Design review of a minibinder against an Actinomycetes serine/threonine-protein kinase

The target is a serine/threonine-protein kinase from Actinomycetes.

Target sequence: MAQGAQQGRSIDGRYRLVRSLGSGGMGRVWEAHDERLDTRVAVKELWLPPALSAAEREERLRRAEREAMNAVRLRDHPNIVTVHDVVIEAAAPWIVMELVTGGTLQERLRRGPLSVEAATRVATGLLKALEAAHARGVVHRDVKPANVMVTQDRRILLTDFGIA

Starting binder: MAKFIKELIKALGLVPEYKNPDELEKLLKKFEKKMAYLSKGDDPEAKFYVEVLKFLIKLLKNILEANKRKKKKD

Backbone model:
């Protein structure tokens, strides 16, 4: 078992992985081509390291399924990345979501400080996302710049809702 | 929780109207003071508020640092 999915692989017979967009503790985010709709999407791979015990594997799978369920609950909010689909591949969920142009707030902050207007937009967008998540029973425990996306058209999007 | 978040949104909504960096420093101190108070408890709601305040404090400090550099160059 390799260290996760590879470029060119097709997920659910529909989403062809094009390139990696980044990786985190529970998996990797890919740019993918939706072969059915002929559009680009992002897919989040929730892979399992090969050295896990059966108990550890089960726990990680439960967390992945919870993240997928939370992502579906929160779609269609202007400050939360929109989920298009959740598919099961090799007994693990993959989250299909809008492809976001731009980068994380963490990456943006490395290039220098934000203007007052930009920082206010980021903070307000984050708070509105958290308010919406809380109203729907989703608790986000890891509020950090790496989980906030700033798009080229100045949208502020919160990601990574998998933690209870 | 909803009330706490709404209060933060209101406070942040005033930041673009600030004409004086002292106002931003006052807001930063207010957030730091509230975070210190909430950090004394172990209740999960308070821990969430602390995490939110940490993020906001980081952003406000980032703005204040930029303003100090502009001021010295001018």
């Amino acid at each position: 078992m390799a260290q996760g999915a590879q470029q060119g692989r097709s997920i659910d017979g529909r989403y062809r992985l094009v390139r990696s967009l980044g990786s985190g503790g529970m998996g990797r985010v890919w740019e993918a081509h939706d072969e059915r709709l002929d559009t680009r999407v992002a897919v989040k791979e929730l892979w399992l390291p090969p050295a896990l015990s059966a108990a550890e594997r089960e726990e990680r799978l439960r967390r992945a399924e919870r993240e997928a369920m939370n992502a579906v609950r929160l779609r269609d909010h202007p400050n939360i990345v929109t989920v298009h689909d959740v598919v099961i591949e090799a007994a693990a969920p993959w989250i299909v979501m809008e492809l976001v142009t731009g980068g994380t707030l963490q990456e943006r902050l490395r290039r220098g400080p934000l203007s007052v207007e930009a920082a206010t937009r980021v903070a307000t967008g984050l708070l509105k996302a958290l308010e919406a998540a809380h109203a729907r029973g989703v608790v986000h425990r890891d509020v950090k710049p790496a989980n906030v996306m700033v798009t080229q058209d100045r949208r502020i999007l919160l990601t990574d809702f998998g933690i209870a | 929780m909803a009330k706490f978040i709404k209060e933060l949104i209101k406070a942040l909504g005033l930041v673009p109207e600030y004409k004086n960096p002292d106002e931003l420093e006052k807001l930063l101190k207010k957030f730091e003071k509230k975070m210190a108070y909430l950090s004394k408890g172990d209740d999960p709601e308070a821990k969430f508020y602390v995490e939110v305040l940490k993020f906001l404090i980081k952003l406000l400090k980032n703005i204040l640092e930029a303003n100090k550099r502009k001021k010295k160059k001018d």

All structures and binding outcomes here are computer predictions, not measurements.

The first round puts glutamine in place of binder Glu51, which has no steady partner, and asparagine in place of Phe55, which nestles among target Leu105, Val122, Leu126, Val143, Lys144, Pro145 and Val148. This binder is predicted to fall far short of the starting design, which remains the parent. It finds no reliable placement, perhaps because a small polar residue cannot fill that largely hydrophobic pocket.

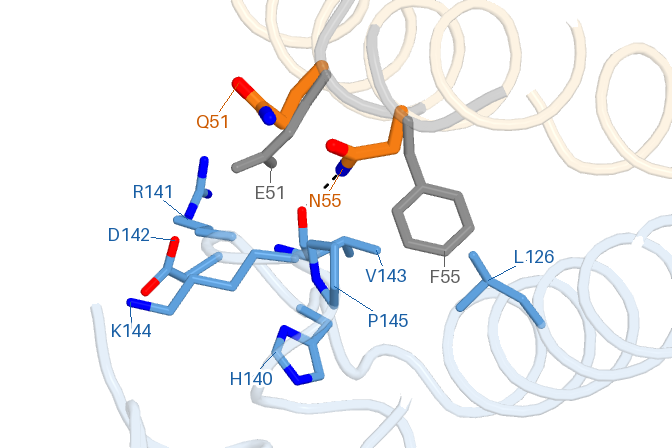
Asn55 and Gln51 near target Leu126 and His140 to Pro145, with old side chains gray, new ones orange and target residues blue. Here and below, any dashes link polar atoms that lie close in one sampled model; some don't hold up in repeat predictions, and the text doesn't count them.

Next, tryptophan replaces Phe48, which touches target Leu130, and leucine replaces Asn62, which meets target Pro113 and hydrogen-bonds to the Leu114 backbone. The modelled binder appears to bind less tightly. Its position is uncertain; extra bulk at 48 or leucine's inability to make a side-chain hydrogen bond could be responsible.

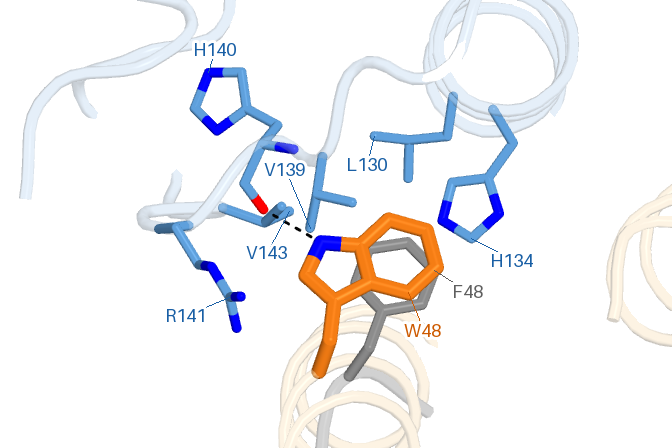
Tryptophan in place of Phe48, near target Leu130, His134 and Val139.

Round three pairs phenylalanine in place of Leu8, which lies against target Leu127, with glutamine in place of the unengaged Glu51. Binding drops, per the model. No dependable arrangement emerges, so contacts cannot explain the loss.

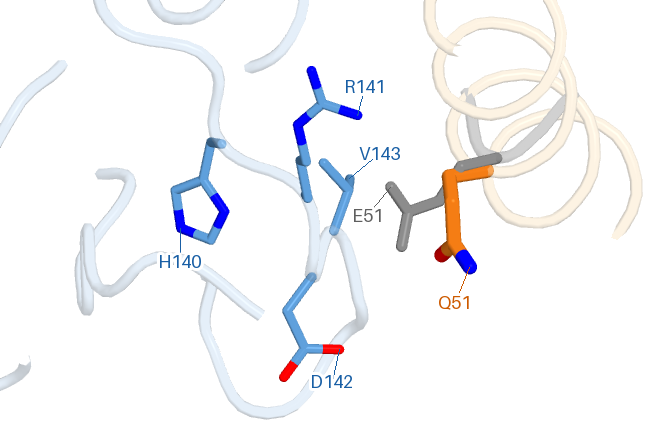
Glutamine in place of Glu51, near target His140 to Val143.

Round four places valine at the same position 51, and arginine in place of Ala2, which grazes target Glu131. Against the parent, the pair sharply lowers predicted affinity. The binder has no settled position, and neither substitution can be singled out.

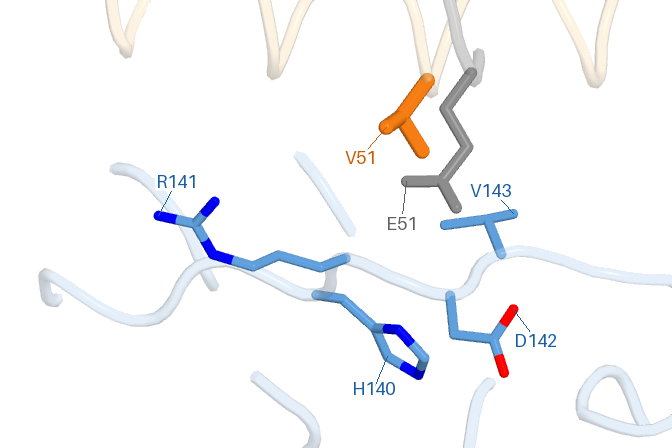
Valine in place of Glu51, near target His140 to Val143.

Round five tests glutamine in place of Glu51 alone. This binder is predicted to outperform the parent and takes its place. Gln51 rests against target Asp142 and Val143, hydrogen-bonding to the former and to the latter's backbone, while binder Leu59 gains target Val122. A neutral amide probably suits this spot because it can donate hydrogen bonds and avoids repelling the aspartate. This points to Asn55 and Phe8 as the liabilities in rounds one and three.

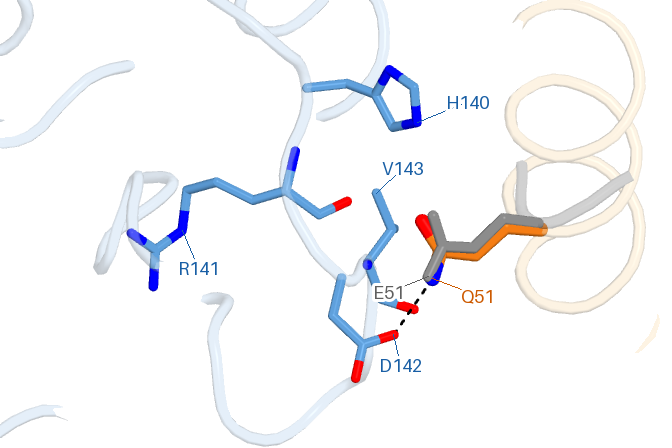
Glutamine in place of Glu51, beside target Asp142 and Val143.

Round six puts proline in place of Ile5, which contacts target Leu127, Leu130 and Glu131, and arginine in place of Lys6, which also meets that glutamate. The modelled binder appears to bind far less tightly. It cannot be placed reliably; proline may disrupt the first helix, though its effect is not isolated.

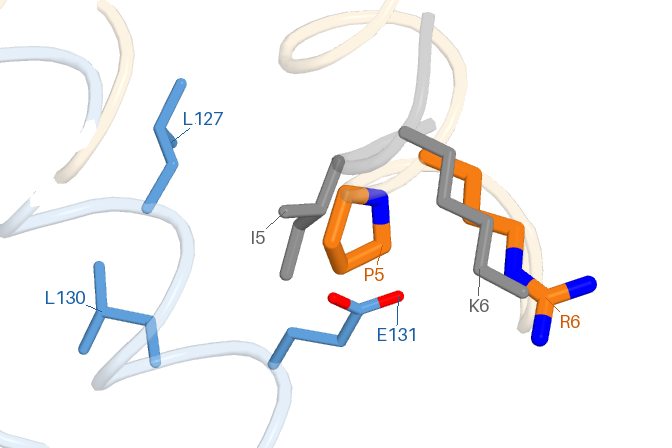
Pro5 and Arg6 replacing Ile5 and Lys6, near target Leu127, Leu130 and Glu131.

Round seven tries tyrosine in place of Ala2, which only brushes target Glu131. Computed binding drops steeply. Tyr2 reaches target His134, but that added contact does not explain the decline.

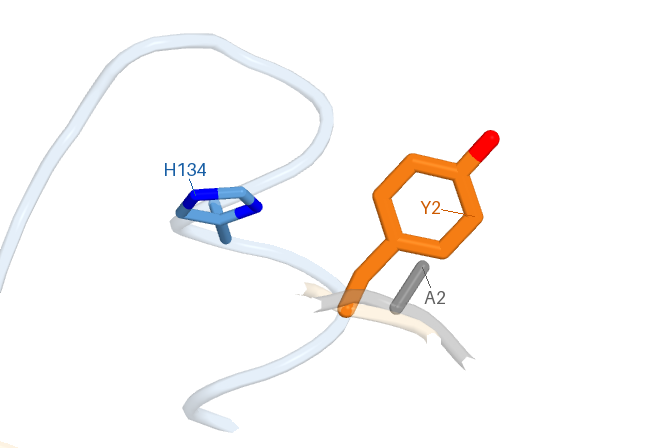
Tyrosine in place of Ala2, with target His134.

Serine then takes the place of Pro16, which rests on target Thr120. Relative to the parent, this lowers predicted affinity. Ser16 keeps the same partner, so proline's rigidity or nonpolar ring may be what matters.

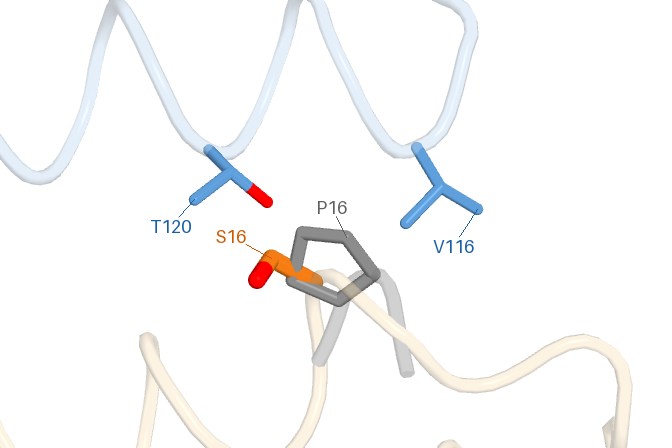
Serine in place of Pro16, near target Val116 and Thr120.

Round nine combines leucine in place of Val15, which skims target Val116 and Thr120, with serine in place of Asn62, the partner of target Pro113 and Leu114. This binder outperforms the parent in the prediction, and both substitutions carry forward. Leu15 stays marginal, while Ser62 leaves Pro113 but keeps the backbone hydrogen bond. Binder Phe48, Lys58 and Glu65 gain target Val139, Leu109 and Pro113 respectively, although Gln51 loses its packing. The smaller serine may let the helix settle closer, but the credit cannot be divided.

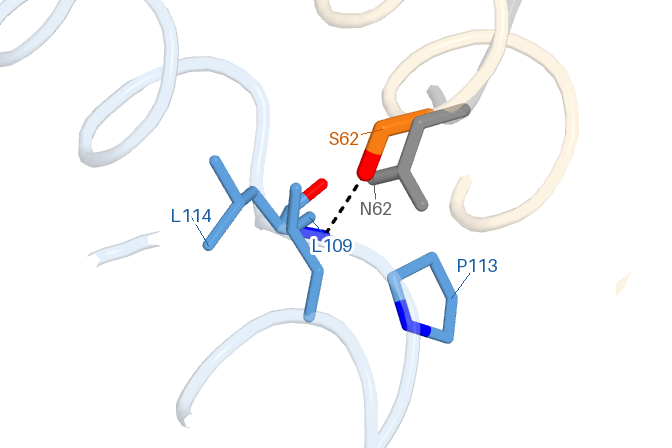
Serine in place of Asn62, near target Leu109, Pro113 and Leu114.

Round ten has valine in place of Leu8, which touches target Leu127, and lysine in place of Arg69, which touches target Pro113. In the model, the binder appears to hold far less tightly. Val8 retains its partner, Lys69 hardly reaches its own, and binder Phe48 trades target Val139 for His134. Either smaller side chain could weaken the packing.

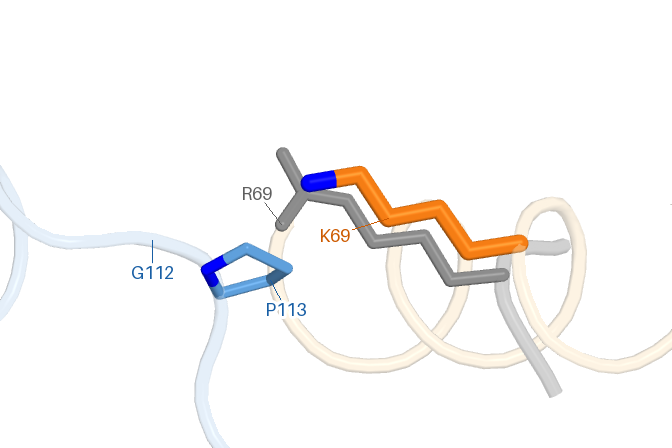
Lysine in place of Arg69, near target Gly112 and Pro113.

Next comes phenylalanine in place of Ile5, which sits against target Leu127, Leu130 and Glu131. Binding falls sharply, per the model. Phe5 adds target His134 and other contacts form nearby, but binder Lys6 loses target Glu131, and binder Lys58 loses target Leu109 and Pro145. The larger ring may shift how the whole binder sits.

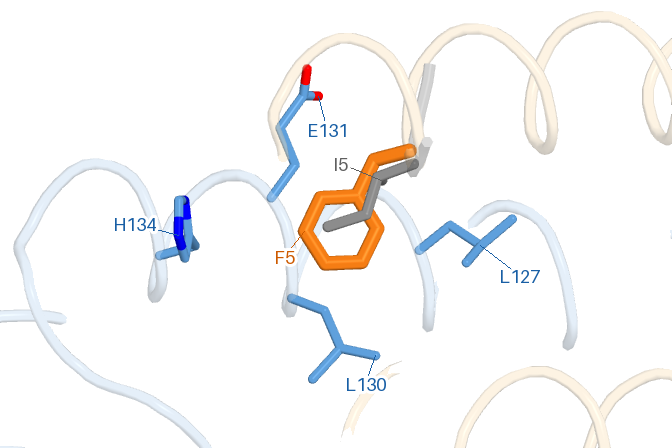
Phenylalanine in place of Ile5, with target Leu127, Leu130, Glu131 and His134.

Round twelve puts arginine in place of Ala66, which contacts target Pro113. With the parent as baseline, this raises predicted affinity, and it is kept. Arg66 lies along target Pro113 and Ser115 and hydrogen-bonds to the Pro113 backbone, while binder Ser62 closes against target Leu114. Fuller coverage of this loop by a longer side chain is the likely benefit, despite the like charge of target Arg108 nearby.

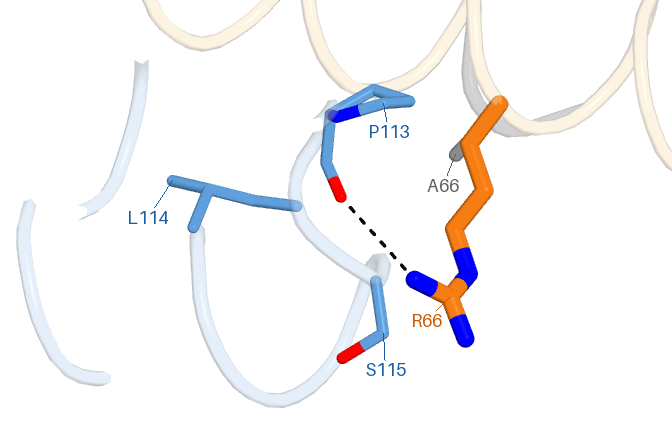
Arginine in place of Ala66, with target Pro113, Leu114 and Ser115.

Round thirteen places methionine at both Phe55, in the hydrophobic pocket, and Ser62, which bonds to the target's Leu114 backbone. This binder is predicted to underperform the parent by a wide margin. No trustworthy placement results, and losing either the ring or the hydroxyl could be the cause.

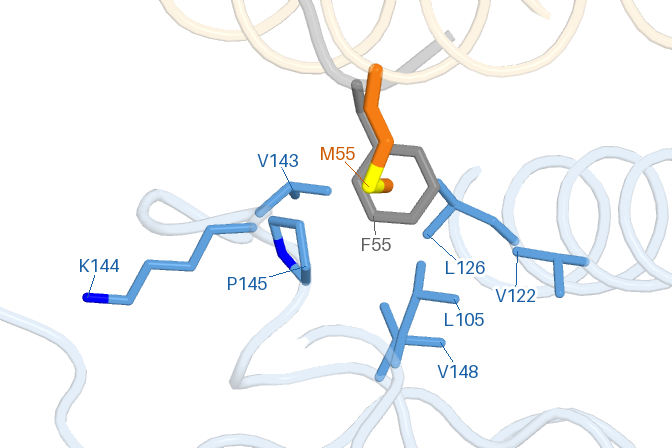
Methionine in place of Phe55, among target Leu105, Val122, Leu126 and Val148.

Round fourteen has phenylalanine in place of Met1, which touches target His134, and tyrosine in place of Arg66, on target Pro113 and Ser115. The modelled binder appears to bind about as tightly, and the parent stays. Phe1 keeps its partner; Tyr66 covers target Pro113 to Ser115 without the hydrogen bond. Binder Ile5 and Ser62 lose packing against target Leu130 and Leu114 respectively, so gains and losses may cancel.

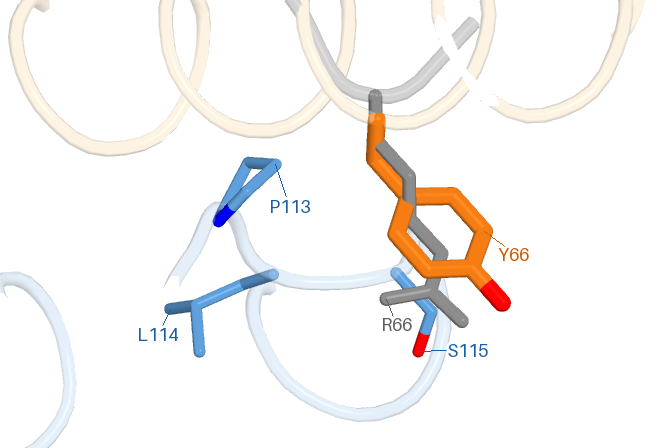
Tyrosine in place of Arg66, with target Pro113, Leu114 and Ser115.

Round fifteen tries only isoleucine in place of Ser62, the hydrogen-bond partner of target Leu114. Computed binding drops steeply. The binder lacks a reliable position, as it did in the rounds with leucine or methionine here, suggesting that this site needs a compact polar residue.

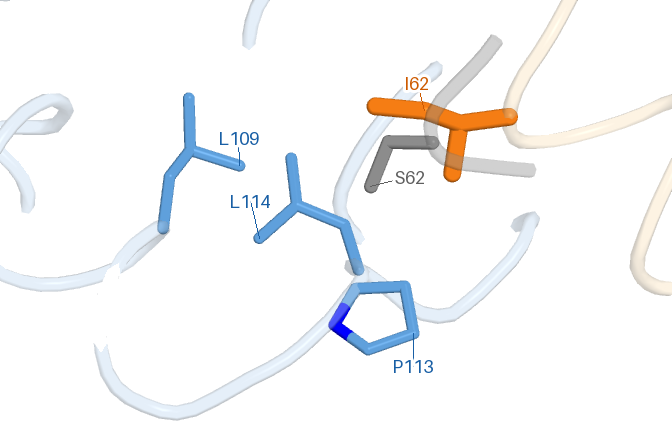
Isoleucine in place of Ser62, near target Leu109, Pro113 and Leu114.

Methionine next replaces Leu59, which rests on target Val122 and Ala123. Against the parent, it greatly lowers predicted affinity. Met59 keeps Val122 but leaves Ala123 for target Leu105, Leu109 and Leu114. Binder Leu12 gains target Leu127, while binder Pro16 and Ser62 lose packing against target Thr120 and Leu114. Leucine's branched shape probably seats the helices better.

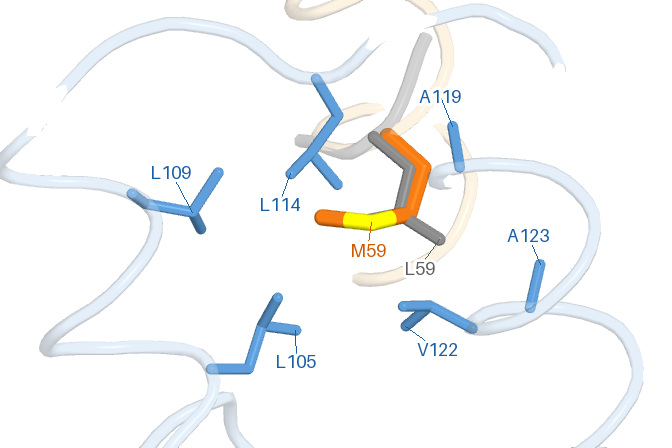
Methionine in place of Leu59, among target Leu105, Leu109, Leu114 and Val122.

Round seventeen brings lysine in place of Ile9, which touches target Leu127, and valine in place of Leu12, which touches target Ala123. This binder is predicted to outperform the parent and succeeds it. Both contacts survive, Lys9 forms a salt bridge with target Glu131, and Val12 adds target Leu127. Charge pairing and a snugger fit may both contribute; neither is tested alone.

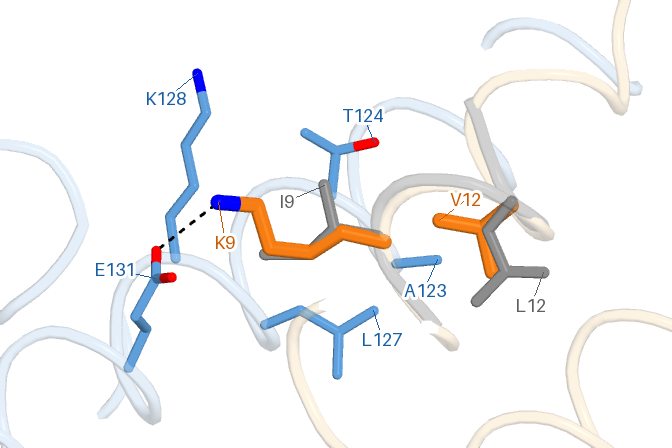
Lys9 and Val12 replacing Ile9 and Leu12, with target Ala123, Leu127 and Glu131.

Round eighteen puts glutamate in place of Arg66, which engages target Pro113 and Ser115 near Arg108. The modelled binder appears to bind about as tightly, so the parent stands. Glu66 lies on target Pro113 and Leu114 without the hydrogen bond, and binder Ser62 loses its packing there. Tolerance of the reversed charge suggests that reach matters more at this position.

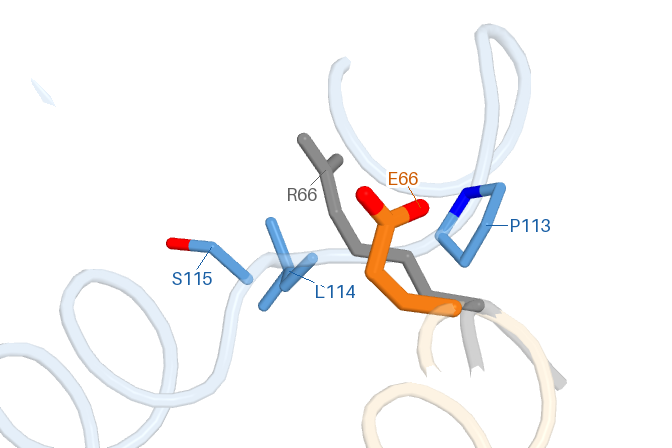
Glutamate in place of Arg66, with target Pro113, Leu114 and Ser115.

The best design carries Lys9, Val12, Leu15, Gln51, Ser62 and Arg66. It has a confidently modelled interface and is predicted to bind far better than the start.

Final binder: MAKFIKELKKAVGLLPEYKNPDELEKLLKKFEKKMAYLSKGDDPEAKFYVQVLKFLIKLLKSILERNKRKKKKD

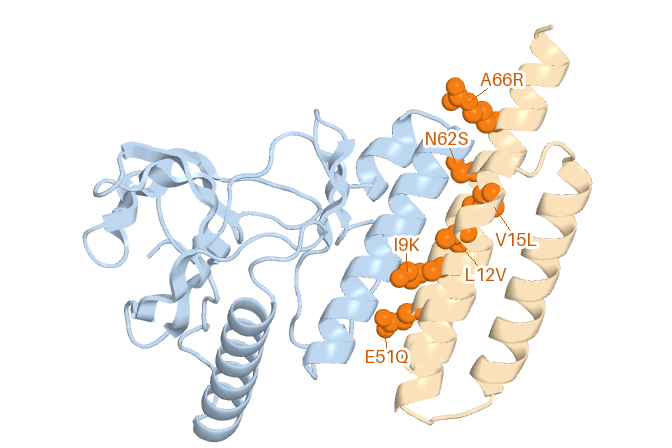
The final complex, with the target pale blue, the binder pale orange and side chains that differ from the start as orange spheres.

The predictions favor a hydrophobic center on the binder's third helix: phenylalanine at 55 in the pocket around target Val122 and Leu126, leucine at 59 beside it, and Phe48 retained against target Leu130. On either side they favor polar residues that bond to target loops, with glutamine at 51 near target Asp142 and a small residue such as serine at 62 facing the target's Leu114 backbone. Binder position 66 does better with a side chain longer than alanine over target Pro113, and either charge serves.

On the binder's first helix, they favor Ile5 and Leu8 against target Leu127, Pro16 against target Thr120, and the pair of Lys9 and Val12, with the lysine meeting target Glu131. They disfavor aromatic residues at binder positions 2, 5 and probably 8, methionine at 59, bulky hydrophobic residues at 62 and, on evidence from paired substitutions only, proline at 5 or loss of the ring at 55. Added contacts alone are a poor guide, since several substitutions that reach more of the target are predicted to bind much worse.